# Fitting a helical minibinder to the nucleoid-associated protein GX430_02195

The target is GX430_02195, a nucleoid-associated protein from Spirochaetota. The site spans several of its helices and loops, including a proline-rich stretch near the end of the chain.

Target sequence, possibly one domain of the protein: MDISDLLKMLGDPRALQERVREAQERVARASATGSAGGGMVRITLNGSFEMTGIEIAPEALDPPDPGLIGDLVRAAHNDASARLRETLQKELAGAAGGLPIPPDLFGGGAPR

The binder has 80 residues and meets the site with three helices.

Starting design: SELERAFHRIADEGLREVLRPQGLGDLRLSRATKREIRRIQRRAYRAAMRAGGTPEHLLDALVAAIVAANVHVHRVLANQ

Here is the predicted structure of the unmutated complex.
Amino acid sequence: MDISDLLKMLGDPRALQERVREAQERVARASATGSAGGGMVRITLNGSFEMTGIEIAPEALDPPDPGLIGDLVRAAHNDASARLRETLQKELAGAAGGLPIPPDLFGGGAPR
Amino acid sequence: SELERAFHRIADEGLREVLRPQGLGDLRLSRATKREIRRIQRRAYRAAMRAGGTPEHLLDALVAAIVAANVHVHRVLANQ
């Protein structure tokens, strides 16, 4: 395959733009929920990695332990981030015609 | 290679075209952000080449690179 074949496919730049727009719409609709402590803390992130929800089960507060809650929140957020990356990979794979997308394209498994 | 350089140029232009209607056409990207965008592009290009390097594979990789770069830009902005 050479550059001229690629440029011919892009001779109408609207084709690339249309596919990008479609993929962005899929990504924008993405969300993921992560959890920790057997479900005691649940965190939801949207496709821009913004937190849109957090739920703390009453069981997590009996008895209240701020250190534990902090640990569970951090763990649930990390889980939500990992699940969101998986979701975004699937959406991009669908938009990219099934091309195997590297798992770390959306920032990989960065440590806590 | 000449093909990989062309891929990077097209992906850079594609990102600018995505950012412009979002009101981010004049956004100045940090060196760290530019470096990550280049990394995204390189990984997408390599994936296309591993798949067979056809024009369709490269077009698919361009879509992935542009969208992932746009997501990265928004992550950076959300953290400011």
């Amino acid at each position: 395959m050479d550059i001229s074949d690629l440029l011919k496919m892009l001779g109408d730049p609207r084709a690339l733009q249309e596919r990008v727009r479609e993929a962005q719409e899929r990504v924008a609709r993405a969300s993921a929920t992560g959890s920790a402590g057997g479900g005691m803390v649940r965190i939801t992130l949207n496709g821009s990695f913004e937190m849109t929800g957090i739920e703390i089960a009453p069981e997590a507060l009996d008895p209240p332990d701020p250190g534990l809650i902090g640990d569970l929140v951090r763990a649930a957020h990390n889980d939500a981030s990992a699940r969101l990356r998986e979701t975004l990979q699937k959406e991009l794979a669908g938009a990219a015609g099934g091309l195997p997308i590297p798992p770390d394209l959306f920032g990989g498994g960065a440590p806590r | 290679s000449e093909l990989e350089r062309a891929f990077h140029r097209i992906a850079d232009e594609g990102l600018r075209e995505v950012l412009r209607p979002q009101g981010l056409g004049d956004l100045r990207l940090s060196r760290a952000t530019k470096r990550e965008i280049r990394r995204i592009q390189r990984r997408a290009y390599r994936a296309a080449m591993r798949a067979g390097g056809t024009p369709e594979h490269l077009l698919d990789a361009l879509v992935a690179a542009i969208v992932a770069a746009n997501v990265h830009v928004h992550r950076v902005l959300a953290n400011q």

Nothing here is measured in a laboratory: all structures and effects on binding are computed. Each mutant applies one or more binder edits to the best design so far and is compared with that design.

## Helix 2 and the target's proline-rich loop

Does binding go down after changing arginine 43 to leucine?

Prediction: No, it goes up instead. On binder helix 2, Arg43 lies against target Asp104 and forms a salt bridge with it. Leucine gives up the bridge but keeps the contact and also reaches target Leu105, suggesting that nonpolar packing is worth more here than the charge pair. Leu43 is carried forward.

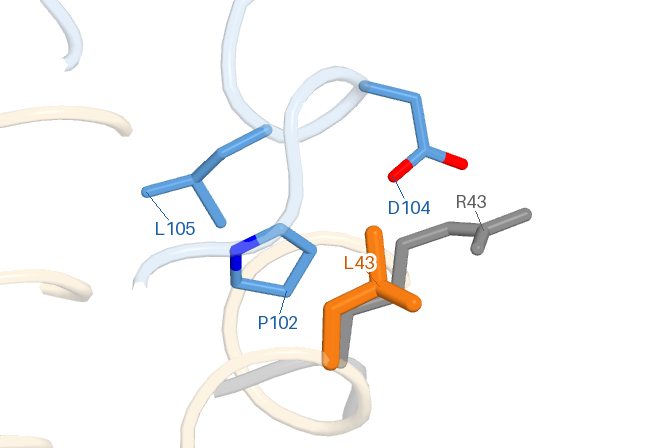
Arginine 43 to leucine, with the old side chain in gray, the new one in orange, and target Pro102, Asp104 and Leu105 in blue. Throughout, dashed lines are the polar contacts of just the one model drawn; the discussion ignores those that don't recur across predictions.

Which way does binding move with leucine 43 to aspartate, leucine 58 to glutamine and alanine 61 to valine?

Prediction: Downward. The binder's Asp43 loses hold of target Asp104 and Leu105, plausibly because the aspartates repel each other. On helix 3, Gln58 drops a faint contact with target Leu6, and Val61 only grazes the target. The whole binder also shifts, so no single edit can take the blame.

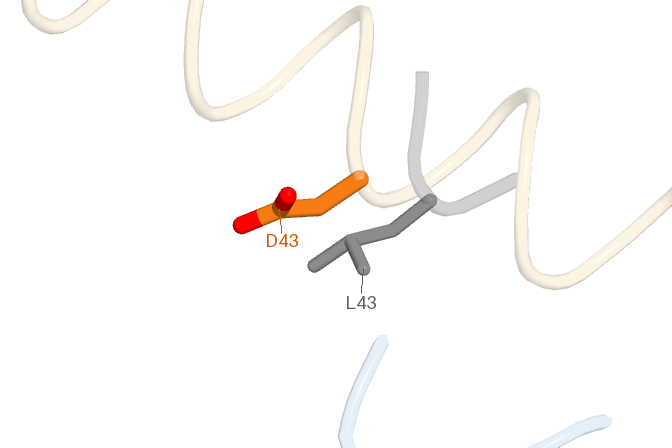
Leucine 43 to aspartate, with the old binder laid onto the new pose.

## Along helix 3

True or false: asparagine 70 to threonine with histidine 72 to threonine costs some binding.

Prediction: False; binding is retained. The binder's Thr70 rests more fully on target Gln24 than asparagine does, but its Val67 loses that same partner, which may even things out. Position 72 has no lasting target contact either way. Neither edit is kept.

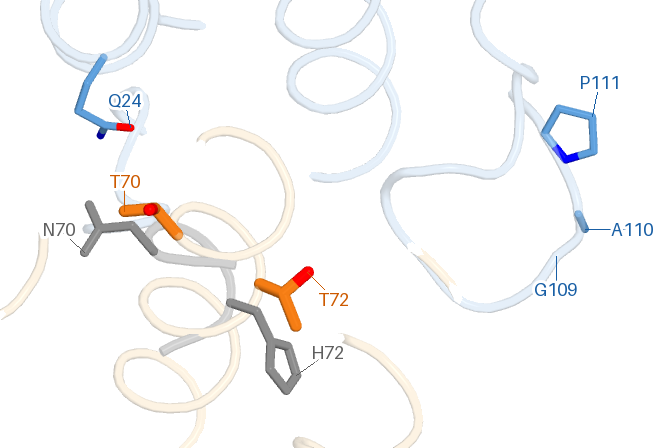
Asparagine 70 and histidine 72 to threonine, with target Gln24, Gly109, Ala110 and Pro111.

Does binding fall after changing alanine 64 to valine and arginine 75 to glutamate?

Prediction: No, it rises. The binder's Arg75 holds a positive charge close to target Arg85. Glutamate turns that repulsion into a salt bridge and stays against target Phe49, although a hydrogen bond to the target backbone goes. Val64 trades target Leu92 for Ala96, Ile101 and Leu105. Either edit could account for the gain, and both are carried forward.

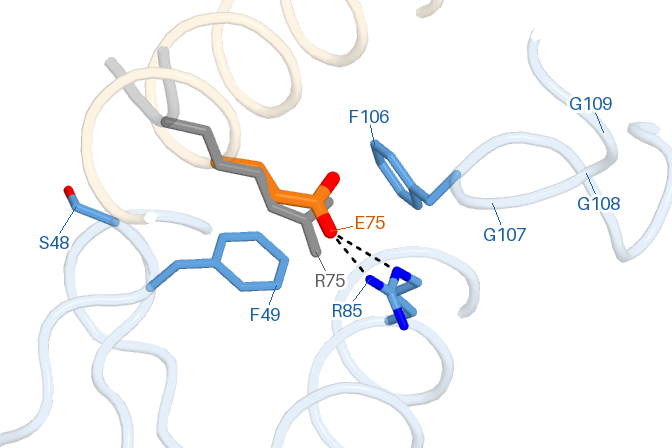
Arginine 75 to glutamate, with target residues including Phe49, Arg85 and Phe106.

In which direction does binding move with leucine 62 to asparagine and glutamate 75 to alanine?

Prediction: Downward. The binder's Ala75 still meets target Phe49 but cannot pair with Arg85. Polar Asn62 only brushes target Leu16, where leucine sits snugly. The lost charge pair and the thinner nonpolar contact may both contribute.

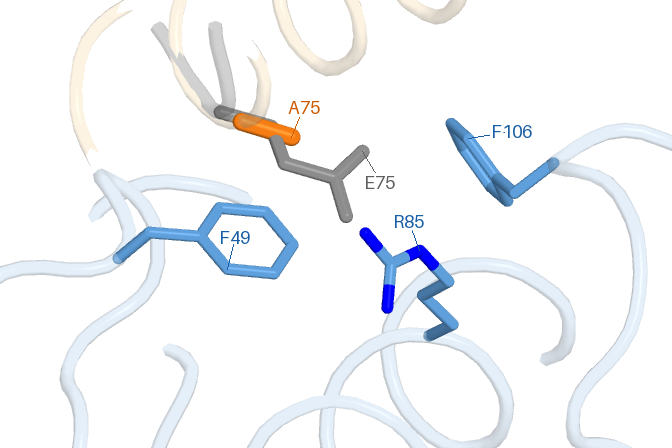
Glutamate 75 to alanine, with target Phe49, Arg85 and Phe106.

True or false: leucine 62 to alanine, isoleucine 66 to arginine and valine 67 to phenylalanine together cost binding.

Prediction: True, binding is lost. The binder's Ala62 hardly reaches target Leu16. Arg66 still lies on target Leu16 and Val20, but brings a charge to an oily patch. Bulky Phe67 swaps target Val20 for Val27. Any of these could be responsible.

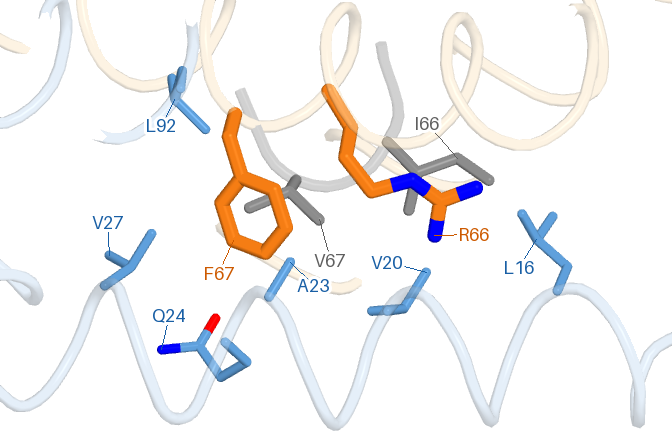
Valine 67 to phenylalanine and isoleucine 66 to arginine, with target Leu16, Val20, Ala23, Gln24, Val27 and Leu92.

Does binding drop with histidine 57 to aspartate, leucine 59 to serine and valine 71 to threonine?

Prediction: No, it stays level. The binder's Asp57 loosens from target Leu99, and Thr71 keeps target Phe49 and Phe106 while losing Val27 and Leu88. Ser59 gives up packing against target Leu10, Leu16 and Arg19 for a hydrogen bond to that arginine. The bond may compensate, but the contacts do not fully explain the tolerance. The edits are not kept.

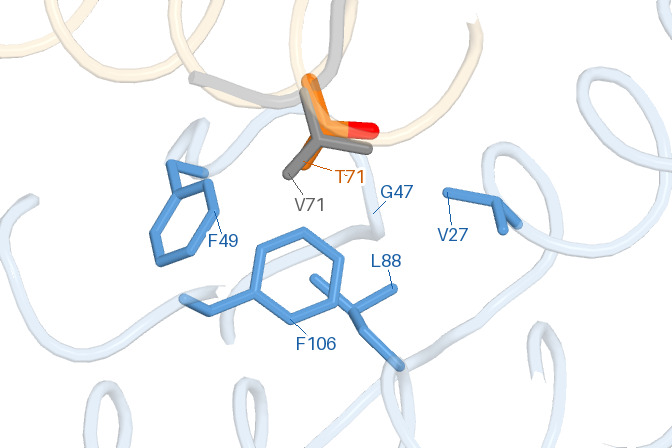
Valine 71 to threonine, with target Val27, Phe49, Leu88 and Phe106.

## Helix 1 and the length of helix 3

Where does binding go with leucine 3 to isoleucine and leucine 58 to phenylalanine?

Prediction: Nowhere; it stays flat. On binder helix 1, Leu3 rests against target Met1 and Leu6, whereas isoleucine only skims Met1. Phe58 likewise makes lighter contact with target Leu6. This edge of the interface appears forgiving of nonpolar swaps, and the best design so far is unchanged.

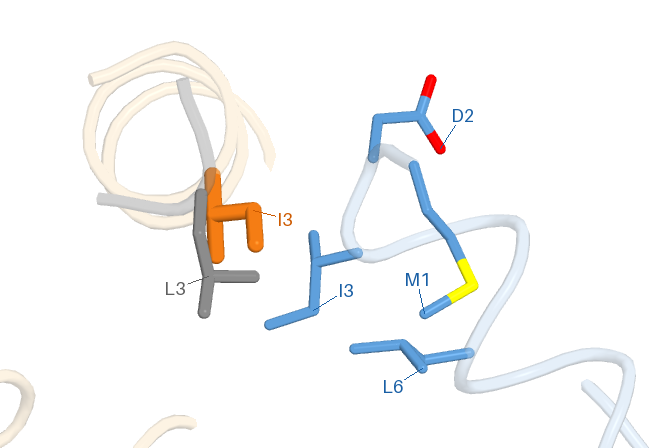
Leucine 3 to isoleucine, with target Met1, Asp2, Ile3 and Leu6.

True or false: leucine 59 to alanine with glutamate 75 to lysine weakens binding.

Prediction: True, it weakens. The binder's Lys75 replaces the salt bridge to target Arg85 with a like charge, and Ala59 scarcely reaches target Leu10, Leu16 and Arg19. Since the Ser59 mutant holds level, the charge reversal is the likelier cause, though alanine also lacks serine's hydrogen bond.

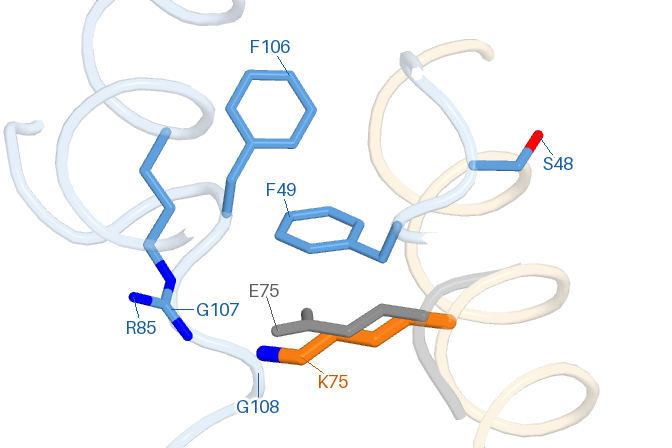
Glutamate 75 to lysine, with target residues including Ser48, Phe49 and Arg85.

Does binding go down with proline 21 to glutamate, valine 63 to alanine and alanine 68 to glycine?

Prediction: No, it goes up. Binder position 21 has no stable target contact before or after. Ala63 keeps target Arg19 and Val20, while Gly68 gives up packing against target Leu105 and Phe106. Meanwhile, helix 2 gains contacts: Ile40 with target Phe106, Leu43 with target Leu105, and Ala47 with target Ile101. Smaller residues on helix 3 may let the target loop settle against helix 2. All three edits are carried forward.

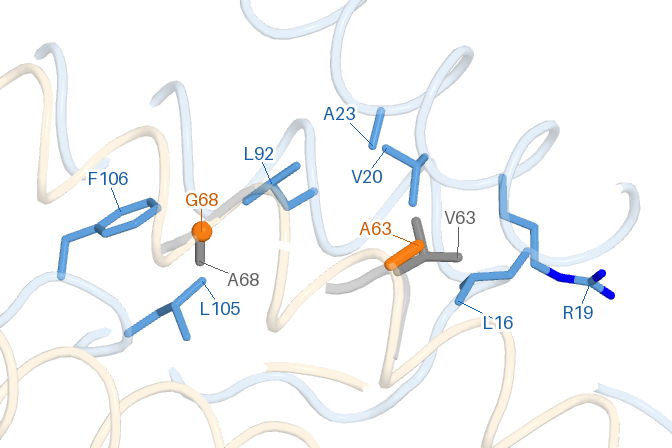
Valine 63 to alanine and alanine 68 to glycine, with target residues including Arg19, Val20, Leu105 and Phe106.

## Where helices 2 and 3 meet the target loop

Which way does binding move with leucine 43 to valine?

Prediction: Neither way; it stays flat. The binder's Val43 meets target Pro102 and Leu105 just as leucine does, so a smaller aliphatic side chain seems sufficient. Leu43 stays.

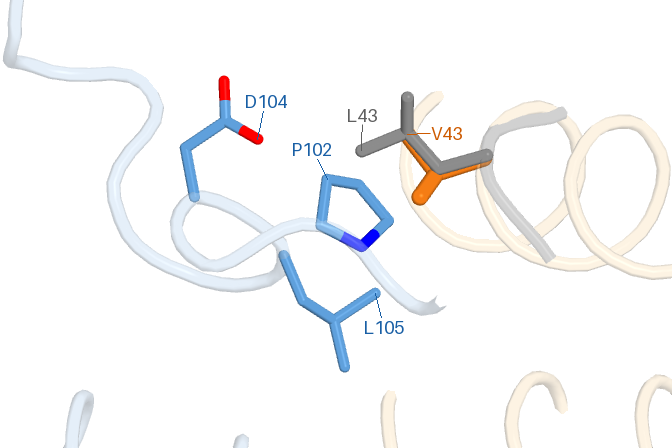
Leucine 43 to valine, with target Pro102, Asp104 and Leu105.

True or false: leucine 43 to tyrosine, glutamate 75 to tryptophan and asparagine 79 to histidine cost some binding.

Prediction: True, binding is lost. The binder's Tyr43 adds contact with target Asp104, and His79 settles on target His77 and hydrogen-bonds to Ser81. Trp75, however, keeps target Phe49 without the bridge to Arg85. That loss may outweigh the additions, although this mutant does not isolate it.

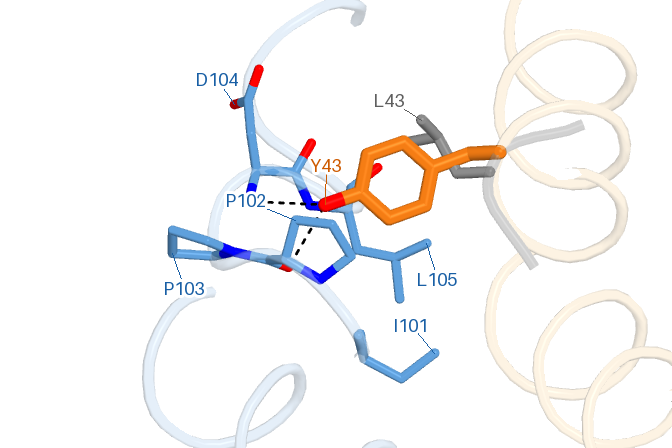
Leucine 43 to tyrosine, with the target stretch from Ile101 to Leu105.

Does binding fall after changing leucine 43 to proline and aspartate 60 to leucine?

Prediction: Yes, it falls. The binder's Leu60 still touches target Arg19, Ala96 and Leu99, but cannot form aspartate's salt bridge to the arginine. Pro43 loses target Leu105, and proline tends to strain a helix because it lacks a backbone hydrogen-bond donor. Both are plausible causes.

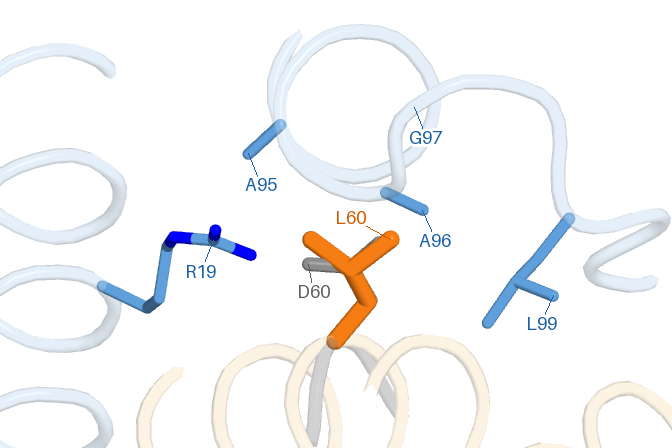
Aspartate 60 to leucine, with target residues including Arg19, Ala96 and Leu99.

In which direction does binding move with arginine 39 to threonine and proline 55 to leucine?

Prediction: It stays flat. Binder position 39 loses its hydrogen bonds to the backbone of target Asp104 and Leu105 and meets target Arg112, which also pairs with binder Glu36. Leu55 keeps target Met9 and exchanges Met1 for Leu6 and Leu10. The trades seem to balance, and neither edit is kept.

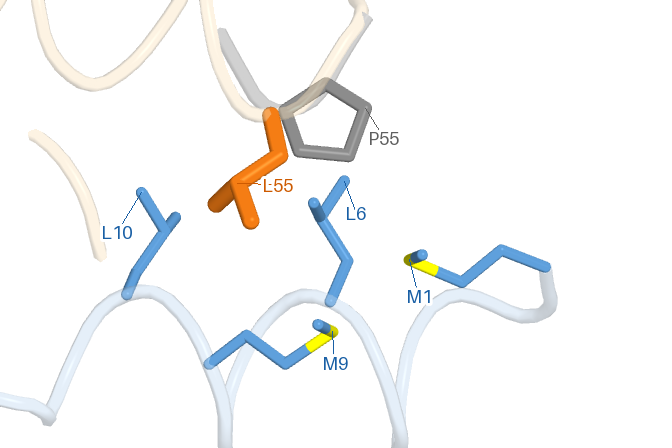
Proline 55 to leucine, with target Met1, Leu6, Met9 and Leu10.

True or false: glutamate 36 to valine, alanine 47 to leucine and valine 64 to glutamate reduce binding.

Prediction: True, and the loss is large. The binder's Val64 nestles against target Leu92 and Ile101, whereas glutamate puts a charge against nonpolar Ala96 and Ile101, probably at a steep cost in shed water. Leu47 trades target Pro100 and Ile101 for Leu99, Val36 remains peripheral, and binder Arg39 loses its hydrogen bonds to the target backbone. The buried charge is a leading suspect, but the edits are not separated.

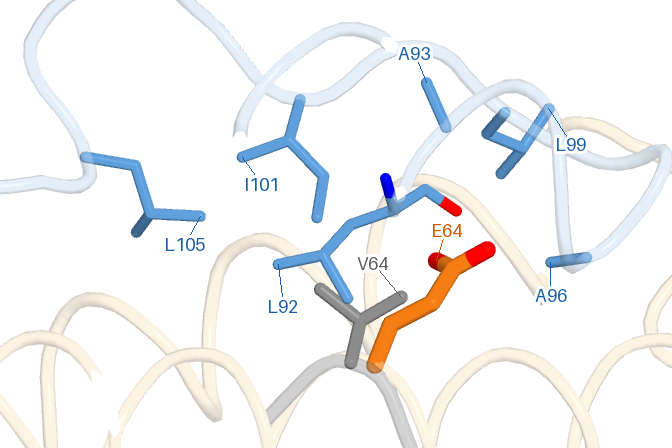
Valine 64 to glutamate, with target residues including Leu92, Ala96 and Ile101.

Does binding drop with histidine 57 to asparagine, alanine 63 to valine and glycine 68 to alanine?

Prediction: Yes, it drops. Binder positions 57 and 63 keep their partners, and Ala68 regains target Leu105 and Phe106. Yet on helix 2, Ile40 loses target Phe106, and Ala47 loses target Pro100 and Ile101. This supports the idea that small residues at 63 and 68 help seat the loop, though an effect of Asn57 cannot be excluded.

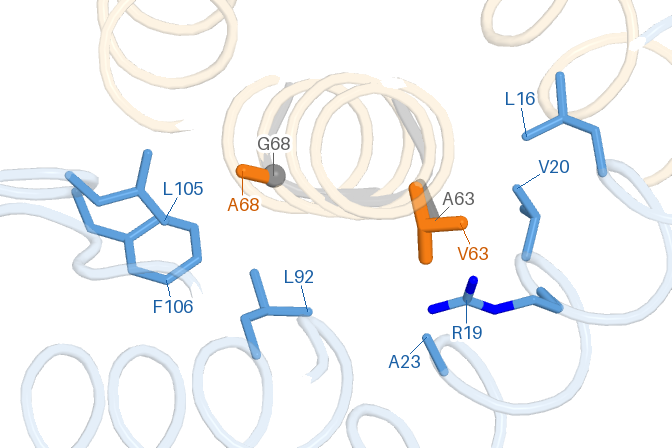
Alanine 63 to valine and glycine 68 to alanine, with target residues including Arg19, Val20, Leu105 and Phe106.

## The whole interface

The best design overall differs from the start by Glu21, Leu43, Ala63, Val64, Gly68 and Glu75. Its predicted binding is far better than the starting design's, and its interface is modelled with confidence.

Final design: SELERAFHRIADEGLREVLREQGLGDLRLSRATKREIRRIQRLAYRAAMRAGGTPEHLLDALAVAIVGANVHVHEVLANQ

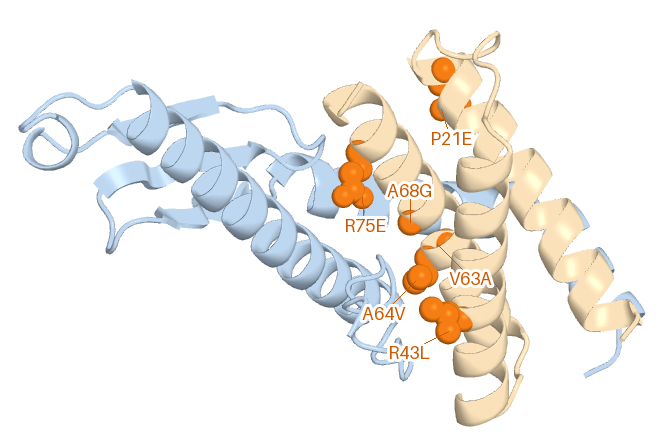
The final complex, with the target in pale blue, the binder in pale orange and the side chains that differ from the start as orange spheres.

The predictions favor a binder whose helix 3 presents a nonpolar face with an acidic residue toward each end. Leu62, Val64, Ile66 and Val67 cover target Leu10, Leu16, Val20, Leu92 and Ile101. The binder's Asp60 pairs with target Arg19, and its Glu75 with target Arg85. Against the target's proline-rich loop, they favor leucine or valine at binder position 43, with small residues at 47, 63 and 68 apparently leaving the loop room to settle. Binder positions 3, 39, 55 and 70 to 72 look more forgiving.

The things to avoid are a charge at binder position 64 or 66, loss of the acid at 60 or 75, a small or polar residue at 62, and aspartate or proline at 43. These cautions are inferred from combined edits, since only leucine and valine at 43 are tested alone.